Fitting a nanobody to a helix on a Planctomycetota transcriptional regulator

A helix that mixes oily and polar side chains asks two things of a binder: close cover for the hydrocarbon, and partners for the polar groups that lose their water. That was the problem on this target, a transcriptional regulator from Planctomycetota, or possibly one domain of it. Every structure and binding outcome here was computed, and none was checked by experiment.

The target sequence: MLPVVELVRTLRLQAMIRGYRFVTKIWVSVGRETGMPVDQYRHALSMELSGELFENCQIDCVEDDGAEIKLDRMEGILVLPKCSS

The starting nanobody: EVQLVESGGGLVQPGGSLRLSCAASGSIPRLYLMAWYRQAPGKGRELVAGINGIGITLYADSVKGRFTISRDNAKNTLYLQMNSLRPEDTAVYYCAFLYTEEGSPPINSYWGQGTLVTVSS

Predicted complex (target, then binder):
């Protein structure tokens, strides 16, 4: 529960830095030493992702050797500039 | 490199207001967020508010409706208007410049020296 909240904060910060209007896909590594089943974490994360930013966000969770849960990659759609009159 | 200079901290009574400023100079990356963080005694540093290069803002729930982040693009200066201050807002406030490089997920950061805000009855 708490690790999901921390990851969601990280995702929002990354989206803000990159100027994304929508996040379309994230890749997350779930460390084996956490004891967290990958599918269980993915499900919990999908429930915590809310708002227009994550409305259609795909979540790719994989297991690795580590003791942490980390964001590996993020893709999104940029805020569209309005340059025309 | 980015250099950050903060000002505006001080002592204020509950219900009062303060305005913090952070002047940024140096080489500004394309993908960035300017933000205010705070750290109360004995606690971790927490995000208060941020504004990105295209003007989109975010706020911590604890300050929504009371704090307003803004930016003067011509001066490259970040502001935090803090209204309806409470004793729990007492902290050292840090200006932060967060950025990422193209093709890289790690977030890099520059930090100011911090400015103390004390809200005391």
């Amino acid at each position: 529960m708490l690790p999901v909240v921390e990851l969601v904060r990280t995702l929002r910060l990354q989206a803000m830095i990159r100027g994304y209007r929508f996040v379309t896909k994230i890749w997350v590594s779930v460390g084996r030493e956490t004891g967290m089943p990958v599918d269980q974490y993915r499900h919990a994360l999908s429930m915590e992702l809310s708002g227009e930013l994550f409305e259609n966000c795909q979540i790719d969770c994989v297991e690795d050797d580590g003791a942490e849960i980390k964001l590996d990659r993020m893709e999104g759609i940029l805020v569209l500039p309005k340059c025309s009159s | 490199e980015v250099q950050l200079v903060e000002s505006g901290g001080g002592l204020v009574q509950p219900g009062g207001s303060l305005r913090l400023s952070c002047a940024a100079s140096g080489s500004i990356p394309r993908l960035y967020l300017m933000a205010w963080y705070r750290q109360a005694p004995g606690k971790g540093r927490e995000l208060v508010a941020g504004i990105n290069g295209i003007g989109i803002t975010l706020y911590a729930d604890s300050v929504k409706g009371r704090f307003t982040i803004s930016r003067d693009n011509a001066k490259n200066t970040l502001y935090l208007q803090m209204n309806s201050l409470r004793p729990e807002d007492t902290a050292v406030y840090y200006c932060a410049f967060l950025y990422t490089e193209e093709g890289s997920p790690p977030i890099n950061s520059y930090w100011g020296q911090g400015t103390l805000v004390t809200v005391s009855s």

Residues are numbered sequentially along each chain, without an antibody numbering scheme. The target's helix offered hydrophobic L13, M16 and I17 alongside polar Q14 and R18, with a strand (L71 to R73) and a loop residue (V79) nearby. The nanobody met this site with all three of its binding loops, CDR1, CDR2 and CDR3. A script chose the edits, all in the nanobody, and each mutant was compared with the parent sequence, meaning the best design up to that point.

1. Our model estimated that Y99->K diminished binding. Y99, in CDR3, had only grazed target I17, yet the lysine mutant could not be placed on the target with confidence. So light a contact hardly explains the loss, though the aromatic ring may have supported the loop's shape.

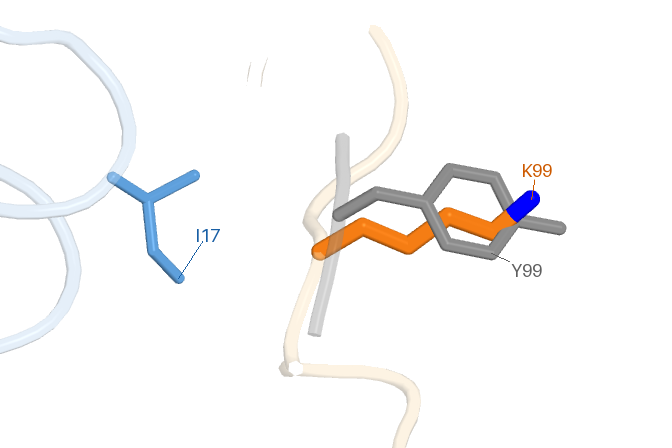
Y99->K near target I17, with the old side chain in gray, the new one in orange and the target's residues in blue. Throughout, dashed lines are the polar contacts of just the one model drawn; the description keeps to bonds found in a majority of the models.

2. With Y32->N/L98->T, predicted binding weakened sharply. Y32 in CDR1 had made a backbone-to-backbone hydrogen bond with target I17, while L98 in CDR3 lay against target L13 and I17. No reliable complex emerged. A shorter, more polar threonine would cover that hydrocarbon poorly, but this mutant alone could not separate the edits.

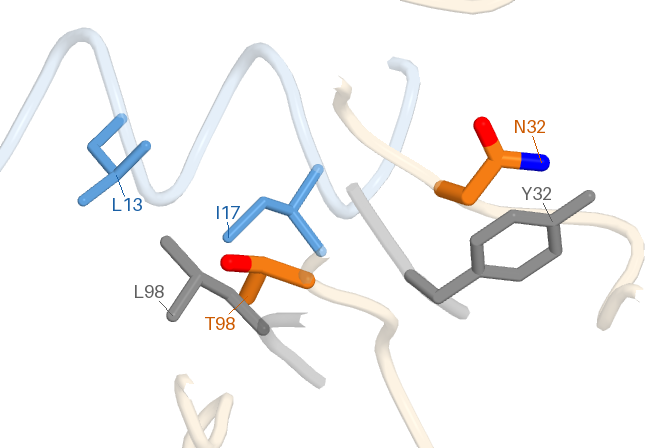
Y32->N/L98->T, with target L13 and I17.

3. The L31->E/I54->M mutant was predicted to bind about as well as the parent sequence. L31 in CDR1 had rested on target R18, and I54 in CDR2 on target V79. Glutamate only brushed I17 and R18, forming no salt bridge, and methionine only brushed V79. Neither original contact seemed essential, and the parent sequence stayed.

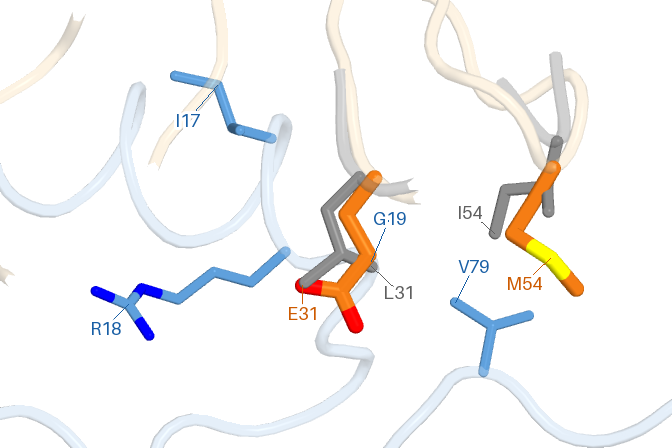
L31->E/I54->M, with target I17, R18, G19 and V79.

4. N52->D/Y99->S was expected to weaken binding greatly. N52 in CDR2 had touched target M16 and hydrogen-bonded to its backbone, while Y99 skimmed I17. The mutant had no dependable docking position. Aspartate cannot donate a hydrogen bond as asparagine does, and serine removed the ring at 99, so either edit could have been responsible.

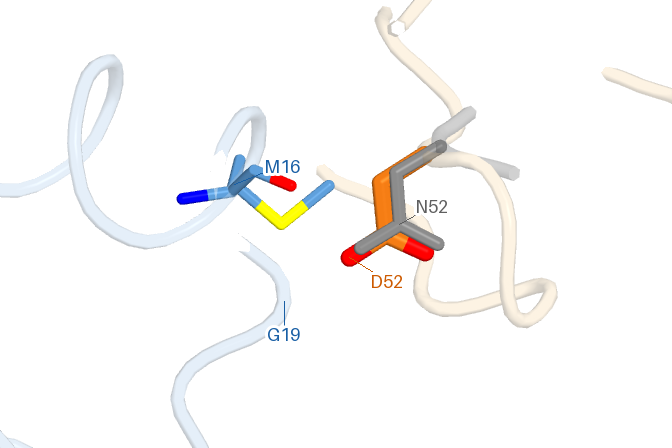
N52->D near target M16 and G19, with the mutant laid onto the earlier design's pose.

5. The model estimated that I107->F reduced binding. I107 in CDR3 had nestled against target L13, Q14 and I17, and with phenylalanine the pose became uncertain. Both side chains are hydrophobic, which suggests that shape mattered here: a flat ring may not fit where a compact, branched chain does.

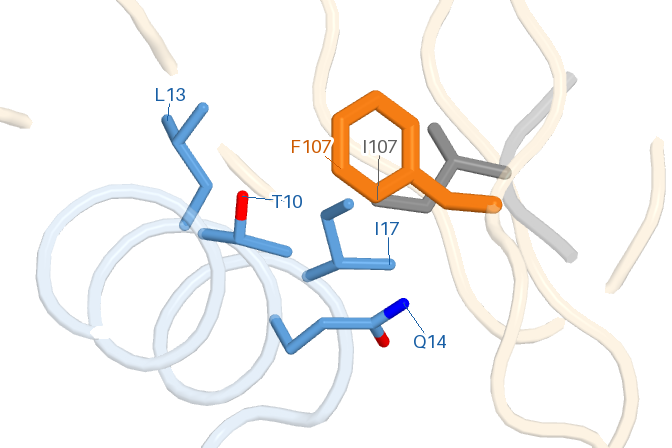
I107->F, with target T10, L13, Q14 and I17.

6. With L31->E/G50->I, computed binding fell steeply. L31 had leaned on target R18, and G50 in CDR2 sat just within reach of target M16. No convincing pose remained. Since L31->E had been tolerated in mutant 3, suspicion fell on G50->I, which may have put bulk where there was little room.

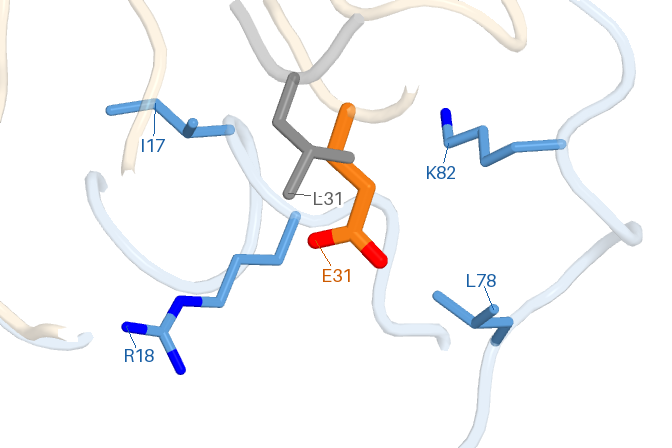
L31->E, with target I17, R18, L78 and K82.

7. The L33->I/I107->T mutant was predicted to bind far less avidly than the parent sequence. L33 in CDR1 had covered target M16 and I17, and I107 the adjoining L13, Q14 and I17. The model could not settle on a complex. Moving the branch point at 33 and adding a hydroxyl at 107 both altered the cover over one oily patch, and their effects could not be separated.

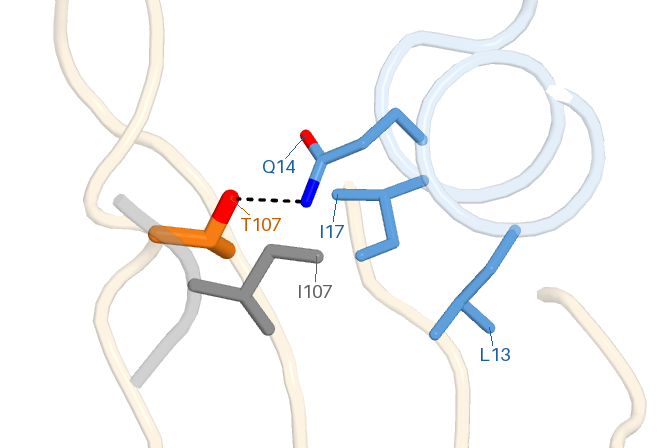
I107->T, with target L13, Q14 and I17.

8. L33->Y/L58->I was expected to weaken binding severely. L33 and the CDR2 residue L58 had both pressed on target M16, with L33 also reaching I17. The mutant's placement was unreliable. A bulky ring and a differently branched chain may have spoiled the fit around the methionine, though neither could be blamed individually.

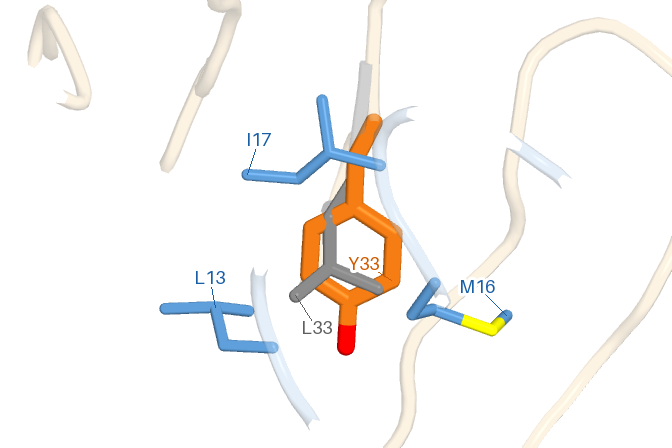
L33->Y, with target L13, M16 and I17.

9. Our model estimated that Y32->N alone left binding essentially unchanged. The backbone hydrogen bond to target I17 gave way to a glancing contact, and binder N52 stopped packing against target M16. The edit was not kept, but its mildness pointed to L98->T, alone or in combination, as the trouble in mutant 2.

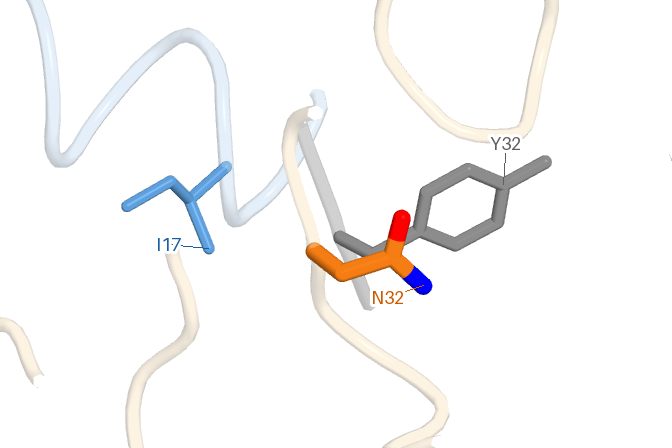
Y32->N beside target I17.

10. With L58->Y/Y99->W, predicted binding improved. Y58 kept leucine's contact with target M16 and added a hydrogen bond to its backbone, something a leucine side chain cannot offer. W99, like the tyrosine before it, only skimmed target I17. Elsewhere, framework residue L47 met M16 and N52 shifted its packing from M16 to I17, while I54 let go of V79 and T100 of I17. This mutant became the parent sequence.

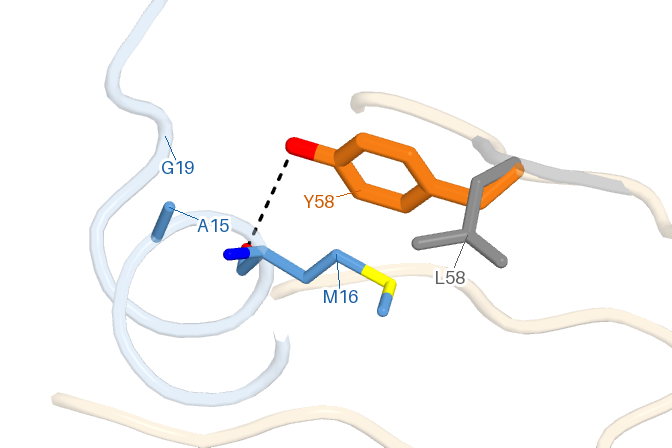
L58->Y, with target A15, M16 and G19 and the old binder laid onto the new pose.

11. The I107->S mutant was predicted to bind less avidly than the new parent sequence. Serine hydrogen-bonded to target Q14 but gave up isoleucine's packing on L13, Q14 and I17. Binder P105 also lost its backbone hydrogen bond to Q14, and N52 its contact with I17. The new polar bond apparently could not repay these losses.

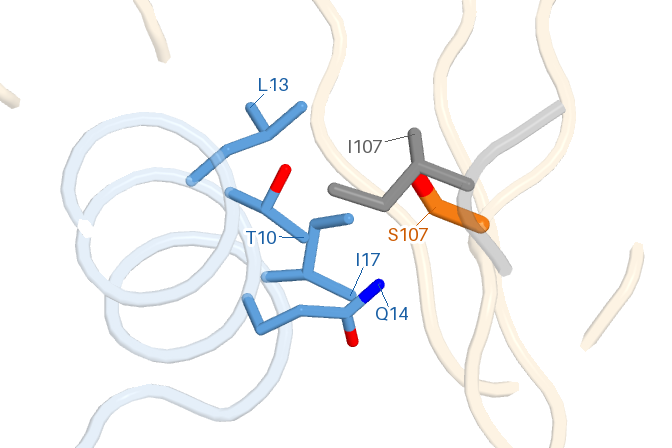
I107->S, with target T10, L13, Q14 and I17.

12. L33->D was expected to weaken binding drastically. Leucine had sat on target M16 and I17, and the aspartate mutant yielded no trustworthy pose. Burying a carboxylate against nonpolar side chains strips away its water without supplying a partner, a plausible reason for so large a loss.

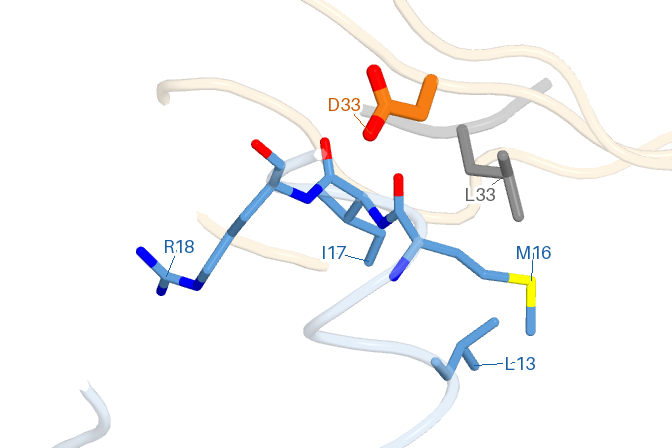
L33->D near target L13, M16, I17 and R18, with the mutant laid onto the earlier design's pose.

13. The model estimated that W99->Y made no real difference to binding. Either ring made only faint contact with target I17. Because this reversal left L58->Y as the sole change from the start, it assigned the gain in mutant 10 to Y58. The parent sequence retained W99.

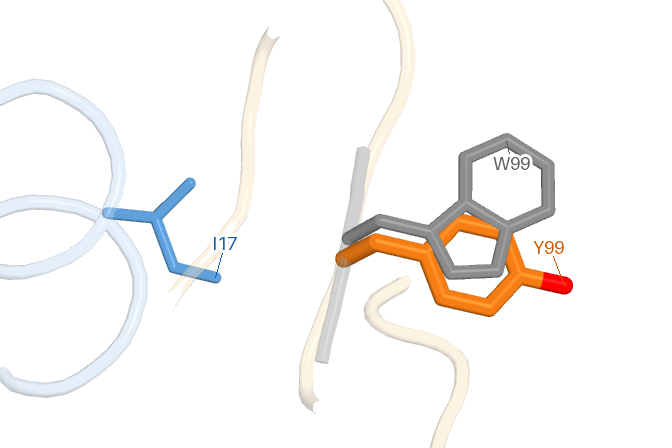
W99->Y beside target I17.

14. With I56->L/P105->T, modelled binding strengthened. In CDR2, L56 rested on target V79, as I56 had by this stage. In CDR3, T105 preserved proline's backbone hydrogen bond to target Q14 and its packing on L71, traded D72 for R73, and added a hydrogen bond to the L71 backbone. Binder S104 regained a backbone hydrogen bond to target R18, although Y58 lost its bond to M16 and N52 its contact with I17. Threonine's link to the strand was an attractive explanation, but neither edit was tested alone. Both were carried forward.

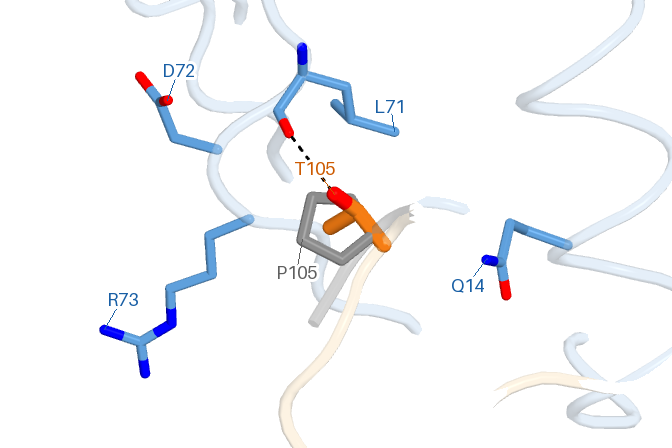
P105->T, with target Q14, L71, D72 and R73.

15. The P106->K mutant was predicted to bind more avidly than the parent sequence. Proline and lysine at this CDR3 position both made only marginal contact with target Q14, so the contacts did not explain the gain. Removing proline's constraint may have let the loop sit more comfortably. K106 joined the parent sequence.

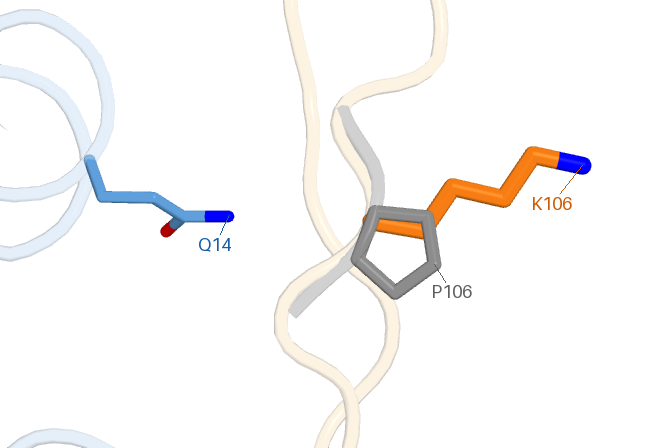
P106->K beside target Q14.

16. L31->Y/L33->Y was expected to weaken binding substantially. L31 now only brushed target I17, and Y31 made no steady contact. Y33 kept leucine's contacts with target M16 and I17 and reached L13 too, but binder T100 lost a hydrogen bond to target Q14. Touching more of the helix did not ensure a better fit. Tyrosine at 33 had also appeared in mutant 8, making it the likelier culprit, though it was never isolated.

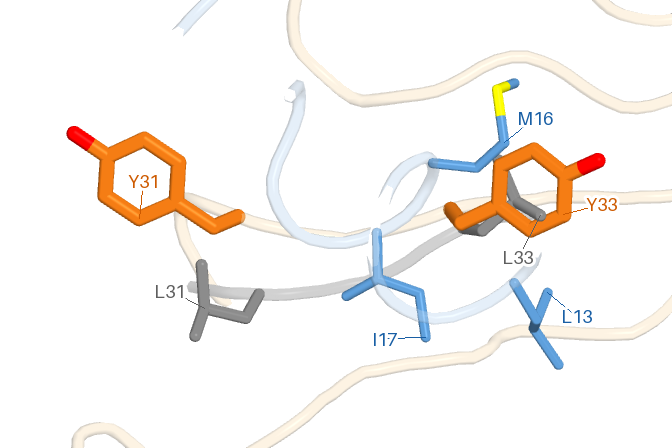
L31->Y/L33->Y, with target L13, M16 and I17.

17. Our model estimated that E102->P did not change binding. Neither residue at this CDR3 position held a lasting contact with the target. The loop seemed to tolerate both the lost charge and the stiffer backbone, and the parent sequence kept E102.

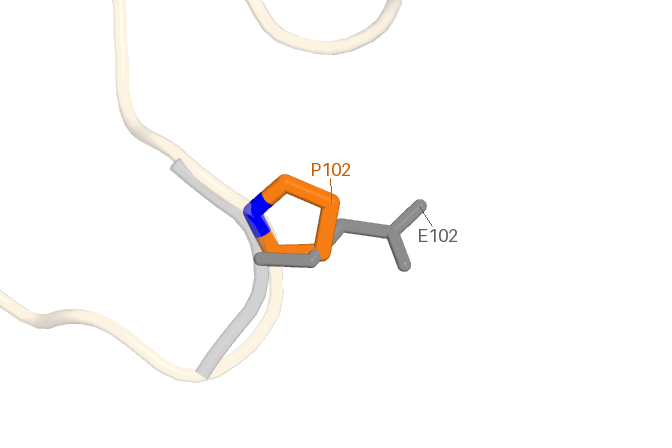
E102->P, with no target residue close enough to be drawn.

18. With L33->I/I107->F, predicted binding dropped markedly. I33 still lay against target M16 and I17. F107, however, touched only L13, where isoleucine had spanned T10, L13, Q14 and I17, and binder T105 lost its contact with target R73. This agreed with the poor showing of phenylalanine in mutant 5, although L33->I may have contributed.

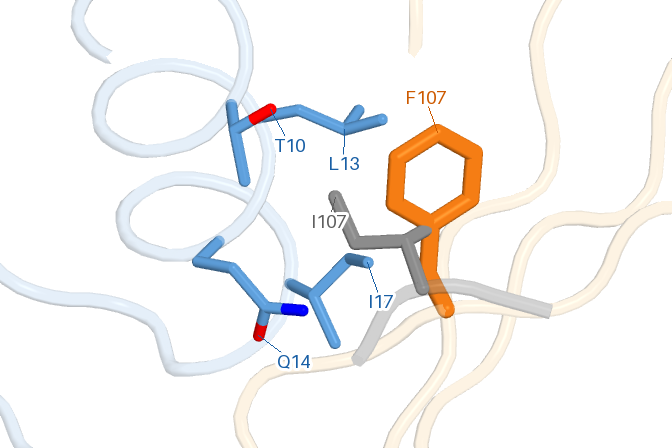
I107->F, with target T10, L13, Q14 and I17.

The best design overall was mutant 15, carrying I56->L/L58->Y/Y99->W/P105->T/P106->K. It was predicted to bind far better than the starting nanobody, with moderate confidence in the modelled interface.

Its sequence: EVQLVESGGGLVQPGGSLRLSCAASGSIPRLYLMAWYRQAPGKGRELVAGINGIGLTYYADSVKGRFTISRDNAKNTLYLQMNSLRPEDTAVYYCAFLWTEEGSTKINSYWGQGTLVTVSS

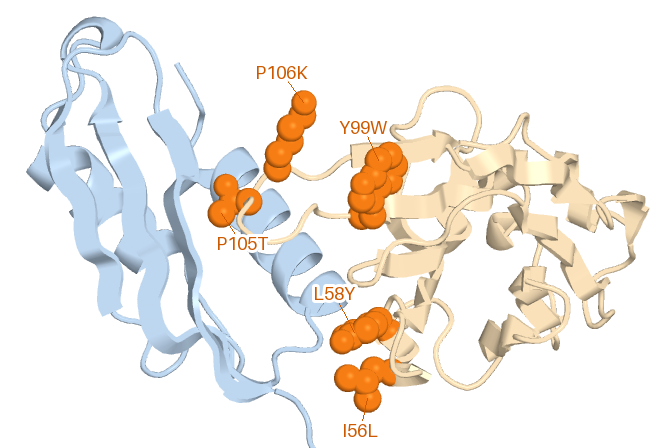
The final complex, with the target in pale blue, the binder in pale orange and the side chains that differ from the start as orange spheres.

The predictions favored closely fitted hydrophobic cover for the target's helix: binder L33 over M16 and I17, and binder I107 across T10, L13, Q14 and I17. Tyrosine was preferred to leucine at binder position 58, where it joined L47 against target M16, although its hydrogen bond did not persist. Binder L56 covered target G19 and V79.

Around that core, the favored design used uncharged polar residues. Binder N52 bonded to the backbone of target M16, T100 to Q14, and the S104 backbone to R18, while T105 linked Q14 to the strand at L71. Lysine was preferred to proline at binder position 106, and either tyrosine or tryptophan served at 99, both for reasons the contacts left unclear.

The clearest things to avoid, by these predictions, were aspartate at binder position 33, serine or phenylalanine at 107, and lysine at 99. Paired edits also cast doubt on isoleucine or tyrosine at 33, bulk at 50, aspartate at 52 and threonine at 98. Positions 31, 32, 54 and 102 each tolerated a substitution, but the models favored keeping compact, branched hydrocarbon over target L13, M16 and I17.